# Reading a nanobody interface, substitution by substitution

The target is a DUF2007 domain-containing protein from Bacteroidota, possibly a single domain of it: MKRIFTGPSLVAGAITAELNDMGISPVVRNDTQSGAIAGFGGGVLDQVQLLVREDQYEQAFEVAQKFD

The starting nanobody (VHH) is: EVQLVESGGGLVQPGGSLRLSCAASGRTISRLVMAWFRQAPGQEREFVAGIKPGGGTTLYADSVRGRFTNSRDNSKNTLYLQMNSLRAEDTAVYYCAALEGVSLTNLENESRYDYWGQGTLVTVSS

Predicted complex (target, then binder):
């Protein structure tokens, strides 16, 4: 599995929807590392990782990059 | 898996210039967030410069903005740091770091980076 995106869940959801239309089902992982730093700033950070199979990586990266 | 190897460190006089290289293998750097961090003796590691995939946005620490230029050469799979107008406080071990995927997180946070080089020493002294 390779990571194609880390960021807000709303953006991850939009990426996932587009990937699903292409027949790609990314694995969703919640990332709490930004939460440790945001704990200094008092926030819950909405950080989500999307991972795909290696054979899906190039297509899925292109989709994710549209939201950067 | 990405492997990163820094080179180009050395001894240079204040006001001088030096170019660091970070050769990557395992993945093309065009798909990576790439960054330089540095650590002076007895100090915490600090962000120096970062560059996003796709040729992309470059971020600089305030202490180096205007003096350092971060760039990549995708054909050589290599990240460069051009350091000009060097000062004694730039003395540090410089590290290359990489983060896979599109990232909308704080790129100055070293805990975000998945891959690290071994470092190259830069000494600025007369």
């Amino acid at each position: 599995m390779k990571r194609i995106f880390t960021g807000p869940s709303l953006v991850a959801g939009a990426i996932t929807a587009e990937l699903n239309d292409m027949g790609i089902s990314p694995v969703v992982r919640n990332d709490t590392q930004s939460g440790a730093i945001a704990g200094f700033g008092g926030g819950v950070l909405d950080q989500v990782q999307l991972l795909v199979r290696e054979d899906q990586y190039e297509q899925a990266f292109e989709v994710a990059q549209k939201f950067d | 898996e990405v492997q990163l190897v820094e080179s180009g460190g050395g001894l240079v006089q204040p006001g001088g210039s030096l170019r660091l290289s970070c050769a990557a293998s395992g993945r093309t750097i065009s798909r990576l967030v790439m960054a330089w961090f540095r650590q002076a003796p007895g100090q915490e590691r600090e962000f120096v410069a970062g560059i996003k995939p796709g040729g992309g946005t470059t971020l600089y620490a305030d202490s180096v903005r205007g003096r350092f230029t971060n760039s990549r050469d995708n054909s050589k799979n290599t990240l460069y740091l051009q350091m000009n107008s060097l000062r004694a406080e730039d003395t540090a071990v410089y590290y290359c770091a990489a983060l896979e995927g599109v990232s909308l997180t704080n790129l100055e946070n070293e805990s975000r980076y998945d891959y690290w080089g071994q470092g190259t020493l830069v000494t600025v002294s007369s």

The site spans target strand residues K2 to P8 and Q47, helical residues V11, Y57, E58, F61, E62, A64, Q65 and F67, and loop residues D31, Q33 and D68. Numbering is sequential along each chain and follows no antibody scheme.

Every structure and outcome here is computed, with no affinity measured. Each design is compared with the reference, the best design so far. Initially that is the starting nanobody, which the prediction cannot place on the target with confidence.

## 1. R31H/V102K

Would R31H/V102K bind more weakly than the reference, or more strongly? More weakly, by prediction. Binder CDR1 trades arginine for a compact ring, while CDR3 trades a small hydrophobic side chain for a long, charged one. Neither design has a reliable pose, and this comparison cannot separate the substitutions.

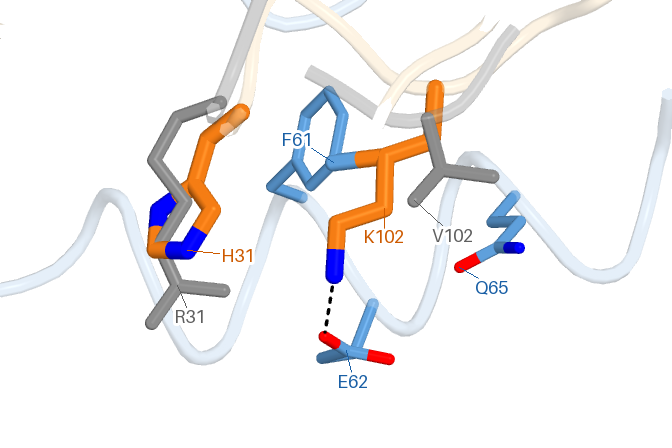
R31H/V102K near target F61, E62 and Q65, with the old binder overlaid on the new pose; old side chains are gray, new ones orange and target residues blue. The close-ups each come from a single predicted structure, whose polar contacts are dashed; the description keeps to bonds found in a majority of the models.

## 2. E100M

What does E100M do to binding? It is predicted to weaken it. Methionine removes a negative charge from the binder's CDR3, but with the pose still uncertain, we cannot tie the loss to a contact.

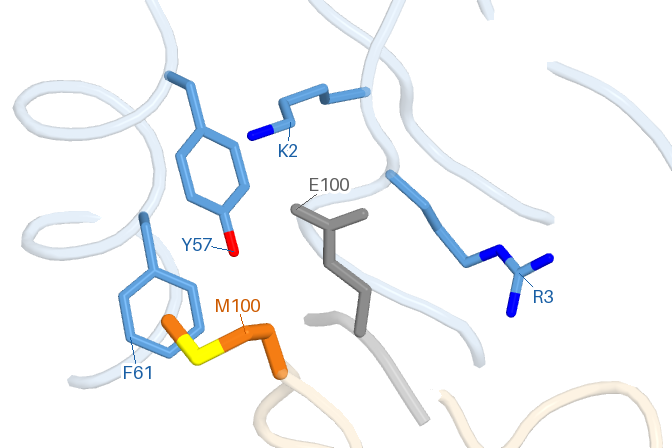
E100M with target K2, R3, Y57 and F61.

## 3. P53G/T105V

Is P53G/T105V worth synthesizing for tighter binding? Probably not; predicted binding is about unchanged. Glycine allows the binder's CDR2 more flexibility, and valine replaces a CDR3 hydroxyl with a methyl group. The pose remains unsettled, and the reference stays.

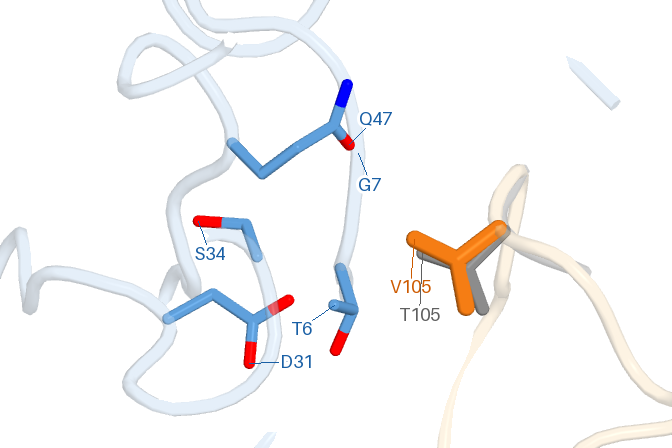
T105V with target T6, G7, D31, S34 and Q47.

## 4. D114Q

Does D114Q tend to improve binding or spoil it? It tends to spoil it in the prediction. Another acidic CDR3 residue becomes neutral, though no dependable contacts are available to explain the result.

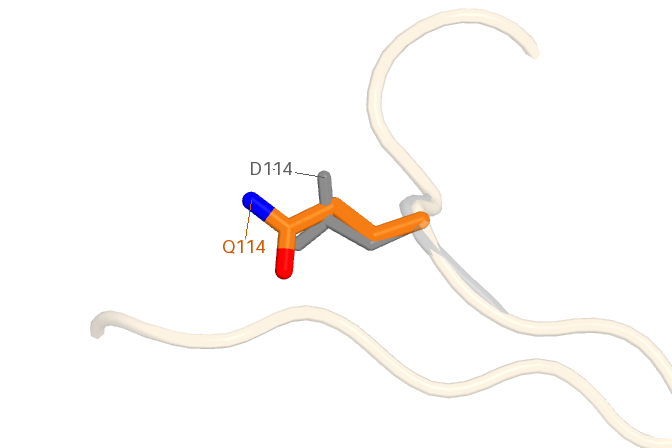
D114Q, with the old binder overlaid on the new pose and no target residue close enough to draw.

## 5. L99F

Is L99F worse at binding than the reference? Yes, it is predicted to be worse. Phenylalanine keeps this CDR3 position hydrophobic but is larger and more rigid. Shape may matter, although the uncertain pose leaves that a guess.

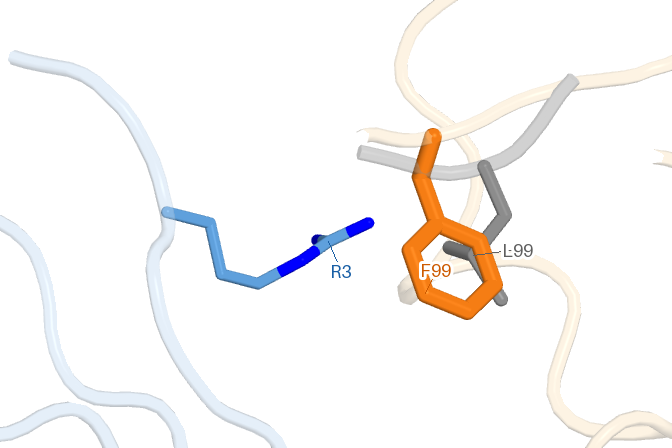
L99F with target R3.

## 6. R31H

If we make R31H alone, do we lose affinity? No, predicted affinity rises, and this becomes the reference. A confident pose emerges, with binder H31 resting against target Y57 and F61 and hydrogen bonding to E58. A ring plausibly suits this aromatic patch of helix better than flexible arginine does.

Design 1 differs from this one only by V102K, so we can now attribute its poorer result to the lysine.

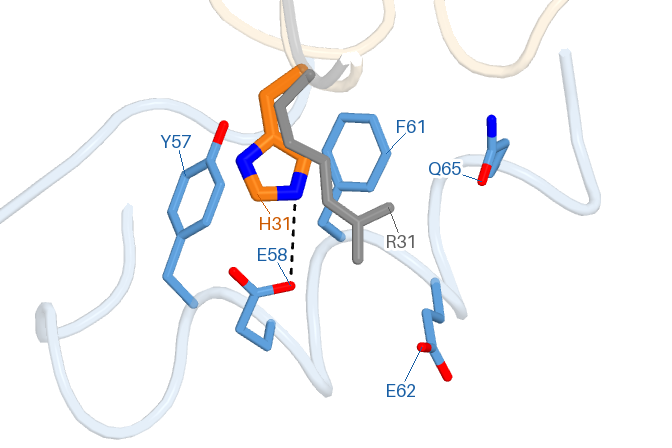
R31H with target Y57, E58, F61, E62 and Q65.

## 7. H31Y

Would H31Y bind more weakly or more strongly? More strongly, the model predicts, so we carry it forward. Binder Y31 keeps the packing against target Y57 and F61 but gives up the hydrogen bond to E58. Binder R27 also settles against Y57. The larger aromatic surface seems to be worth more than the lost polar contact.

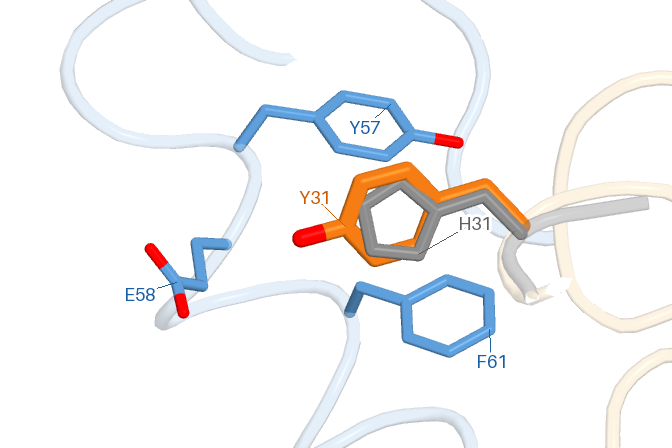
H31Y with target Y57, E58 and F61.

## 8. R27G/L99A

What does R27G/L99A do to binding? It weakens predicted binding sharply. In the reference, binder R27 lies against target Y57, while L99 only grazes target R3. With both side chains cut back, the pose becomes unreliable. Either substitution could be responsible.

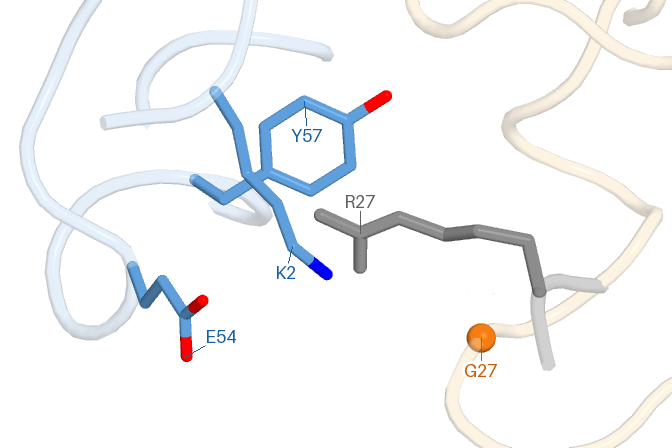
R27G with target K2, E54 and Y57.

## 9. L99A

Is L99A alone worth synthesizing? No, it is predicted to bind far worse. Alanine grazes target R3 just as leucine does, so the direct contact explains little. Elsewhere, binder L104 loses its packing on target P8, while Y31 gains contacts with Y57 and E62.

Leucine may support the shape of CDR3 in a way that neither smaller alanine nor bulkier phenylalanine can. Since L99A is so costly by itself, the effect of R27G remains unknown.

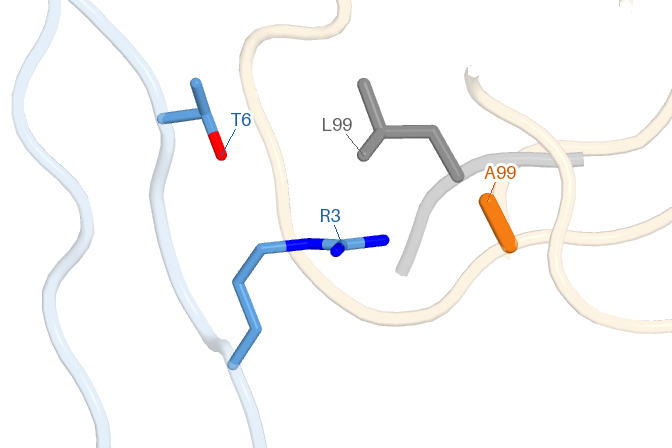
L99A with target R3 and T6.

## 10. L104E

Does L104E tend to improve binding or spoil it? It spoils predicted binding badly. Binder L104, in CDR3, nestles against target F5, P8, V11 and D68 and makes a backbone-to-backbone hydrogen bond with T6. Glutamate loses all of this, merely brushing T6 and P8.

A carboxylate is probably unwelcome on a largely hydrophobic patch beside acidic D68. Binder Y31 again gains contacts with target Y57 and E62, without making up the loss.

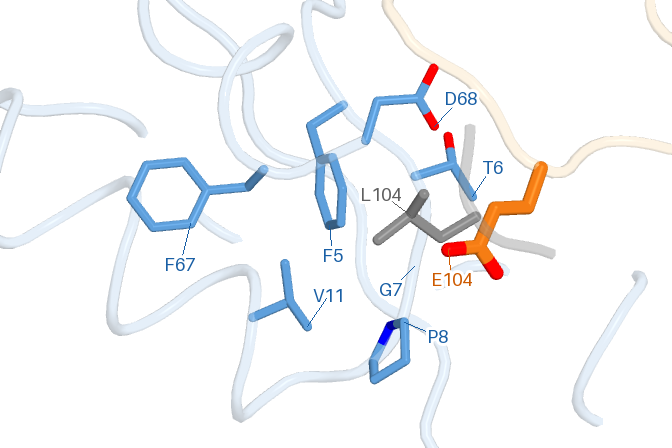
L104E with target F5, T6, G7, P8, V11, F67 and D68.

## 11. L32Y

Is L32Y worse at binding than the reference? No, it is predicted to be better, and it becomes the new reference. Neither side chain at this CDR1 position touches the target consistently. However, binder E100 now packs against target K2 and R3 and hydrogen bonds to the R3 backbone, while binder R27 loses its packing on Y57 and L104 its packing on D68.

The benefit appears indirect, perhaps because tyrosine helps position the neighboring CDR3 loop.

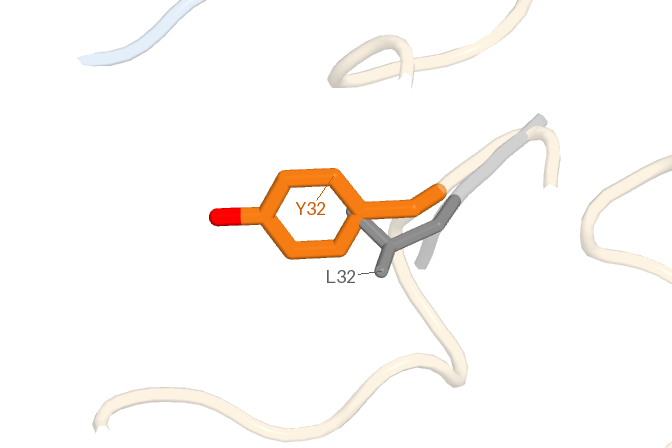
L32Y, with no target residue close enough to draw.

## 12. S30R/P53V

If we make S30R/P53V, do we lose affinity? No, we gain predicted affinity and keep both substitutions. In CDR1, binder S30 only skims target F61, whereas arginine reaches E62 and forms a salt bridge. In CDR2, valine retains proline's packing on F61 and adds Q65. Binder V102 meanwhile loses its packing on F61.

Both substitutions make chemical sense along this helix, but arriving together, neither can claim the credit.

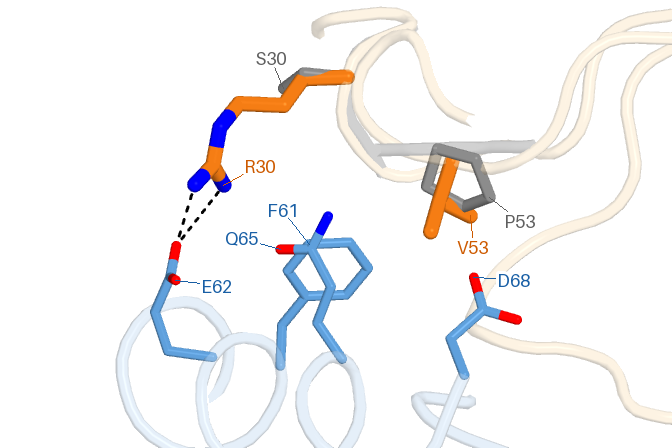
S30R/P53V with target F61, E62, Q65 and D68.

## 13. Y31G

Would Y31G bind more weakly or more strongly? Much more weakly, by prediction. Glycine has no side chain to lay against target Y57 and F61, and only marginal contact remains. Binder S111 also loses its backbone hydrogen bond to target Q33. Together with the arginine and histidine results, this suggests that an aromatic ring at position 31 anchors the binder.

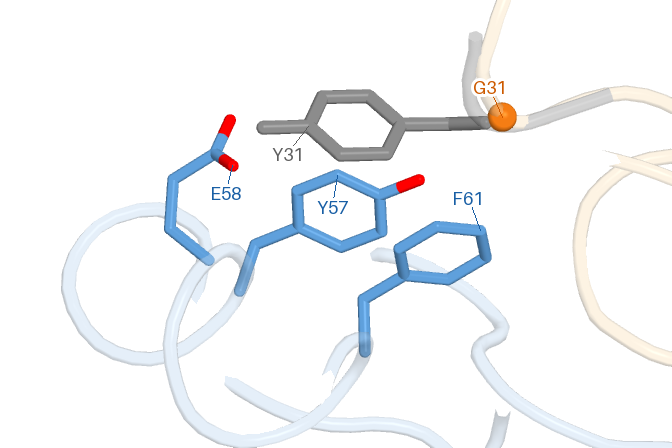
Y31G with target Y57, E58 and F61.

## 14. S103H

What does S103H do to binding? It greatly weakens it in the model. Binder S103, in CDR3, hardly touches target T6 and D68, whereas histidine packs against and hydrogen bonds to both R3 and T6.

The neighbors pay for those gains. Binder E100 loses its packing and hydrogen bond at target R3 and picks up Y57, while L104 loses P8. The larger side chain probably disturbs how the loop lies along the target strand.

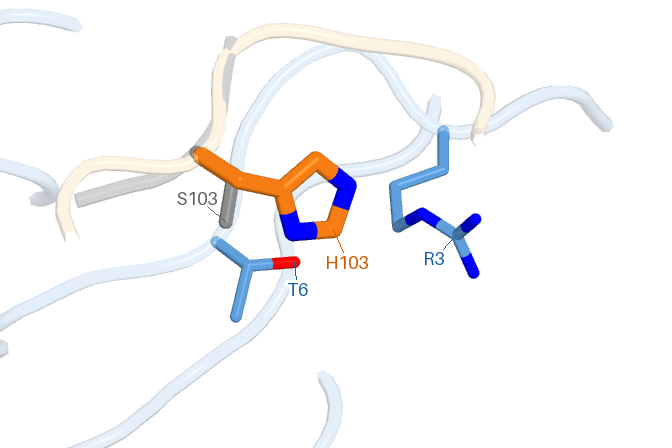
S103H with target R3 and T6.

## 15. L99S

Is L99S worth synthesizing? No, predicted binding is far worse. Serine turns leucine's glancing contact with target R3 into a hydrogen bond, and binder V102 regains F61. But binder E100 loses its hold on R3, and T105 no longer packs on target T6. As with alanine, shrinking this residue disturbs other CDR3 contacts, which fits a structural role for leucine.

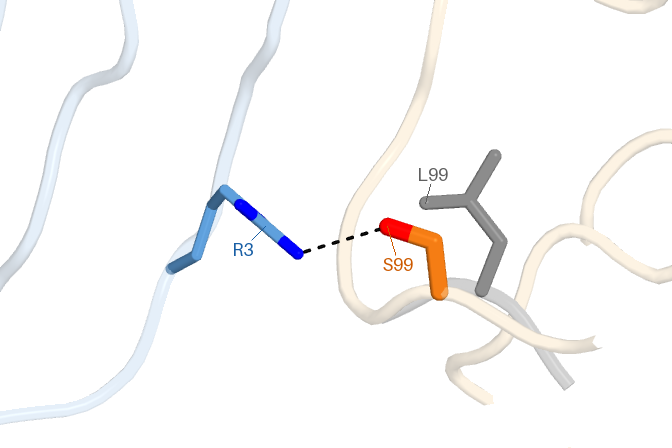
L99S with target R3.

## 16. R30Y

Does R30Y tend to improve binding or spoil it? It seems to do neither in the prediction, so arginine stays. The binder exchanges a salt bridge with target E62 for packing against F61. With an acidic and an aromatic partner both within reach, position 30 apparently accepts either chemistry.

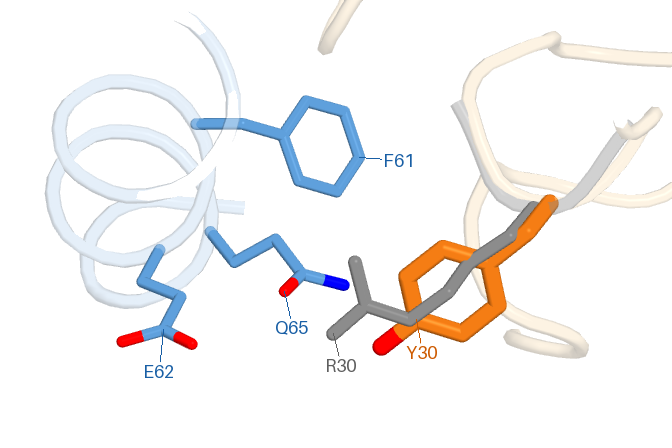
R30Y with target F61, E62 and Q65.

## 17. S111I

Is S111I worse at binding than the reference? No, they are predicted to be comparable, and we keep serine. Binder S111, in CDR3, hydrogen bonds to target Q33 through both backbone and side chain. Isoleucine preserves the backbone bond and replaces the other with packing, apparently an even trade.

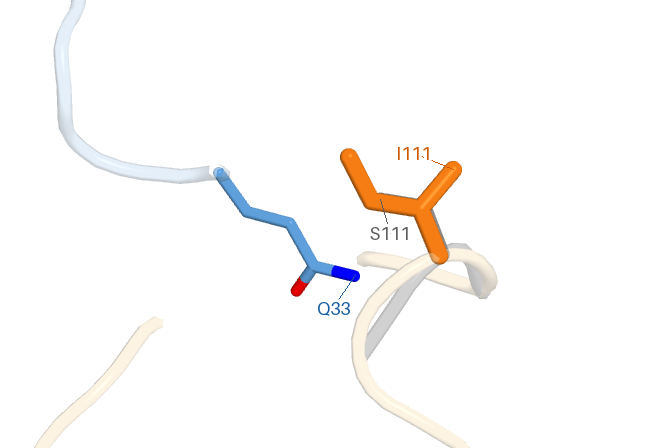
S111I with target Q33.

## 18. Y31H/S103K

If we make Y31H/S103K, do we lose affinity? Yes, predicted affinity falls steeply, and the pose is no longer trustworthy. The binder's ring against target Y57 and F61 shrinks, while a long, charged lysine replaces the serine near T6 and D68.

Histidine at 31 supports a confident pose in design 6, and enlarging position 103 is costly in design 14. That casts suspicion on lysine, but the substitutions are not separated here.

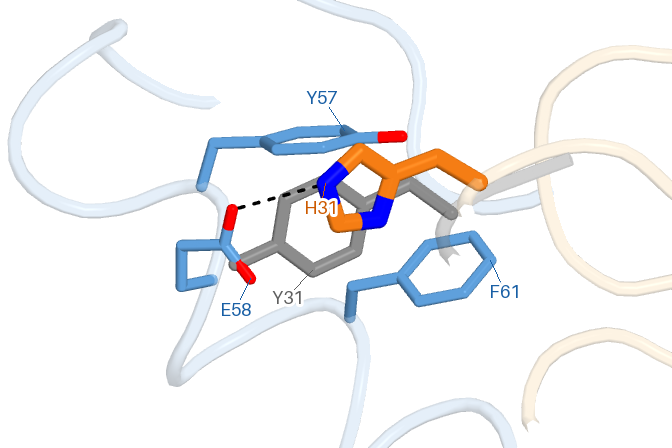
Y31H with target Y57, E58 and F61.

## What the target wants

The best design overall is design 12, which carries S30R/R31Y/L32Y/P53V. It has a confident modelled interface and is predicted to bind far better than the start.

Its sequence is: EVQLVESGGGLVQPGGSLRLSCAASGRTIRYYVMAWFRQAPGQEREFVAGIKVGGGTTLYADSVRGRFTNSRDNSKNTLYLQMNSLRAEDTAVYYCAALEGVSLTNLENESRYDYWGQGTLVTVSS

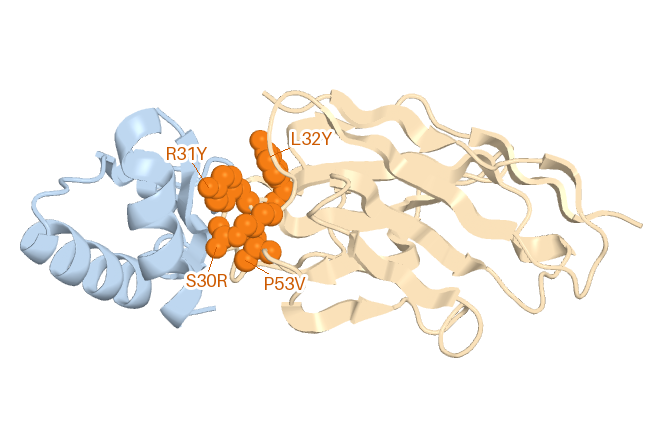
The final complex, with the target pale blue, the binder pale orange and side chains that differ from the start as orange spheres.

On the target helix, the predictions favor an aromatic residue at binder position 31, preferably tyrosine, against Y57 and F61. Binder V53 packs beside it on F61 and Q65, and position 30 takes arginine or tyrosine about equally well.

Along the target strand, they favor hydrophobic side chains at binder positions 102 and 104. V102 makes backbone hydrogen bonds with target I4 and T6 and packs on F5, A64, Q65 and D68. L104 also bonds to the T6 backbone and covers F5, P8, V11 and D68. Binder L99, a small S103 and Y32 seem to help hold this arrangement despite little direct contact.

Charged binder residues complete the modelled interface. E100 lies against target K2 and R3, and salt bridges join binder D114 to target R3, K52 to D68, and R112 to D31, the last two untested by substitution. Binder position 111 keeps its backbone bond to target Q33 with either serine or isoleucine.

The predictions argue against removing the ring at 31, resizing L99, adding bulk at 103, placing lysine at 102 or glutamate at 104, and neutralizing E100 or D114, though those two were tested only without a reliable pose. Above all, they favor preserving the fit of CDR3 along the strand, even when a substitution offers a new hydrogen bond.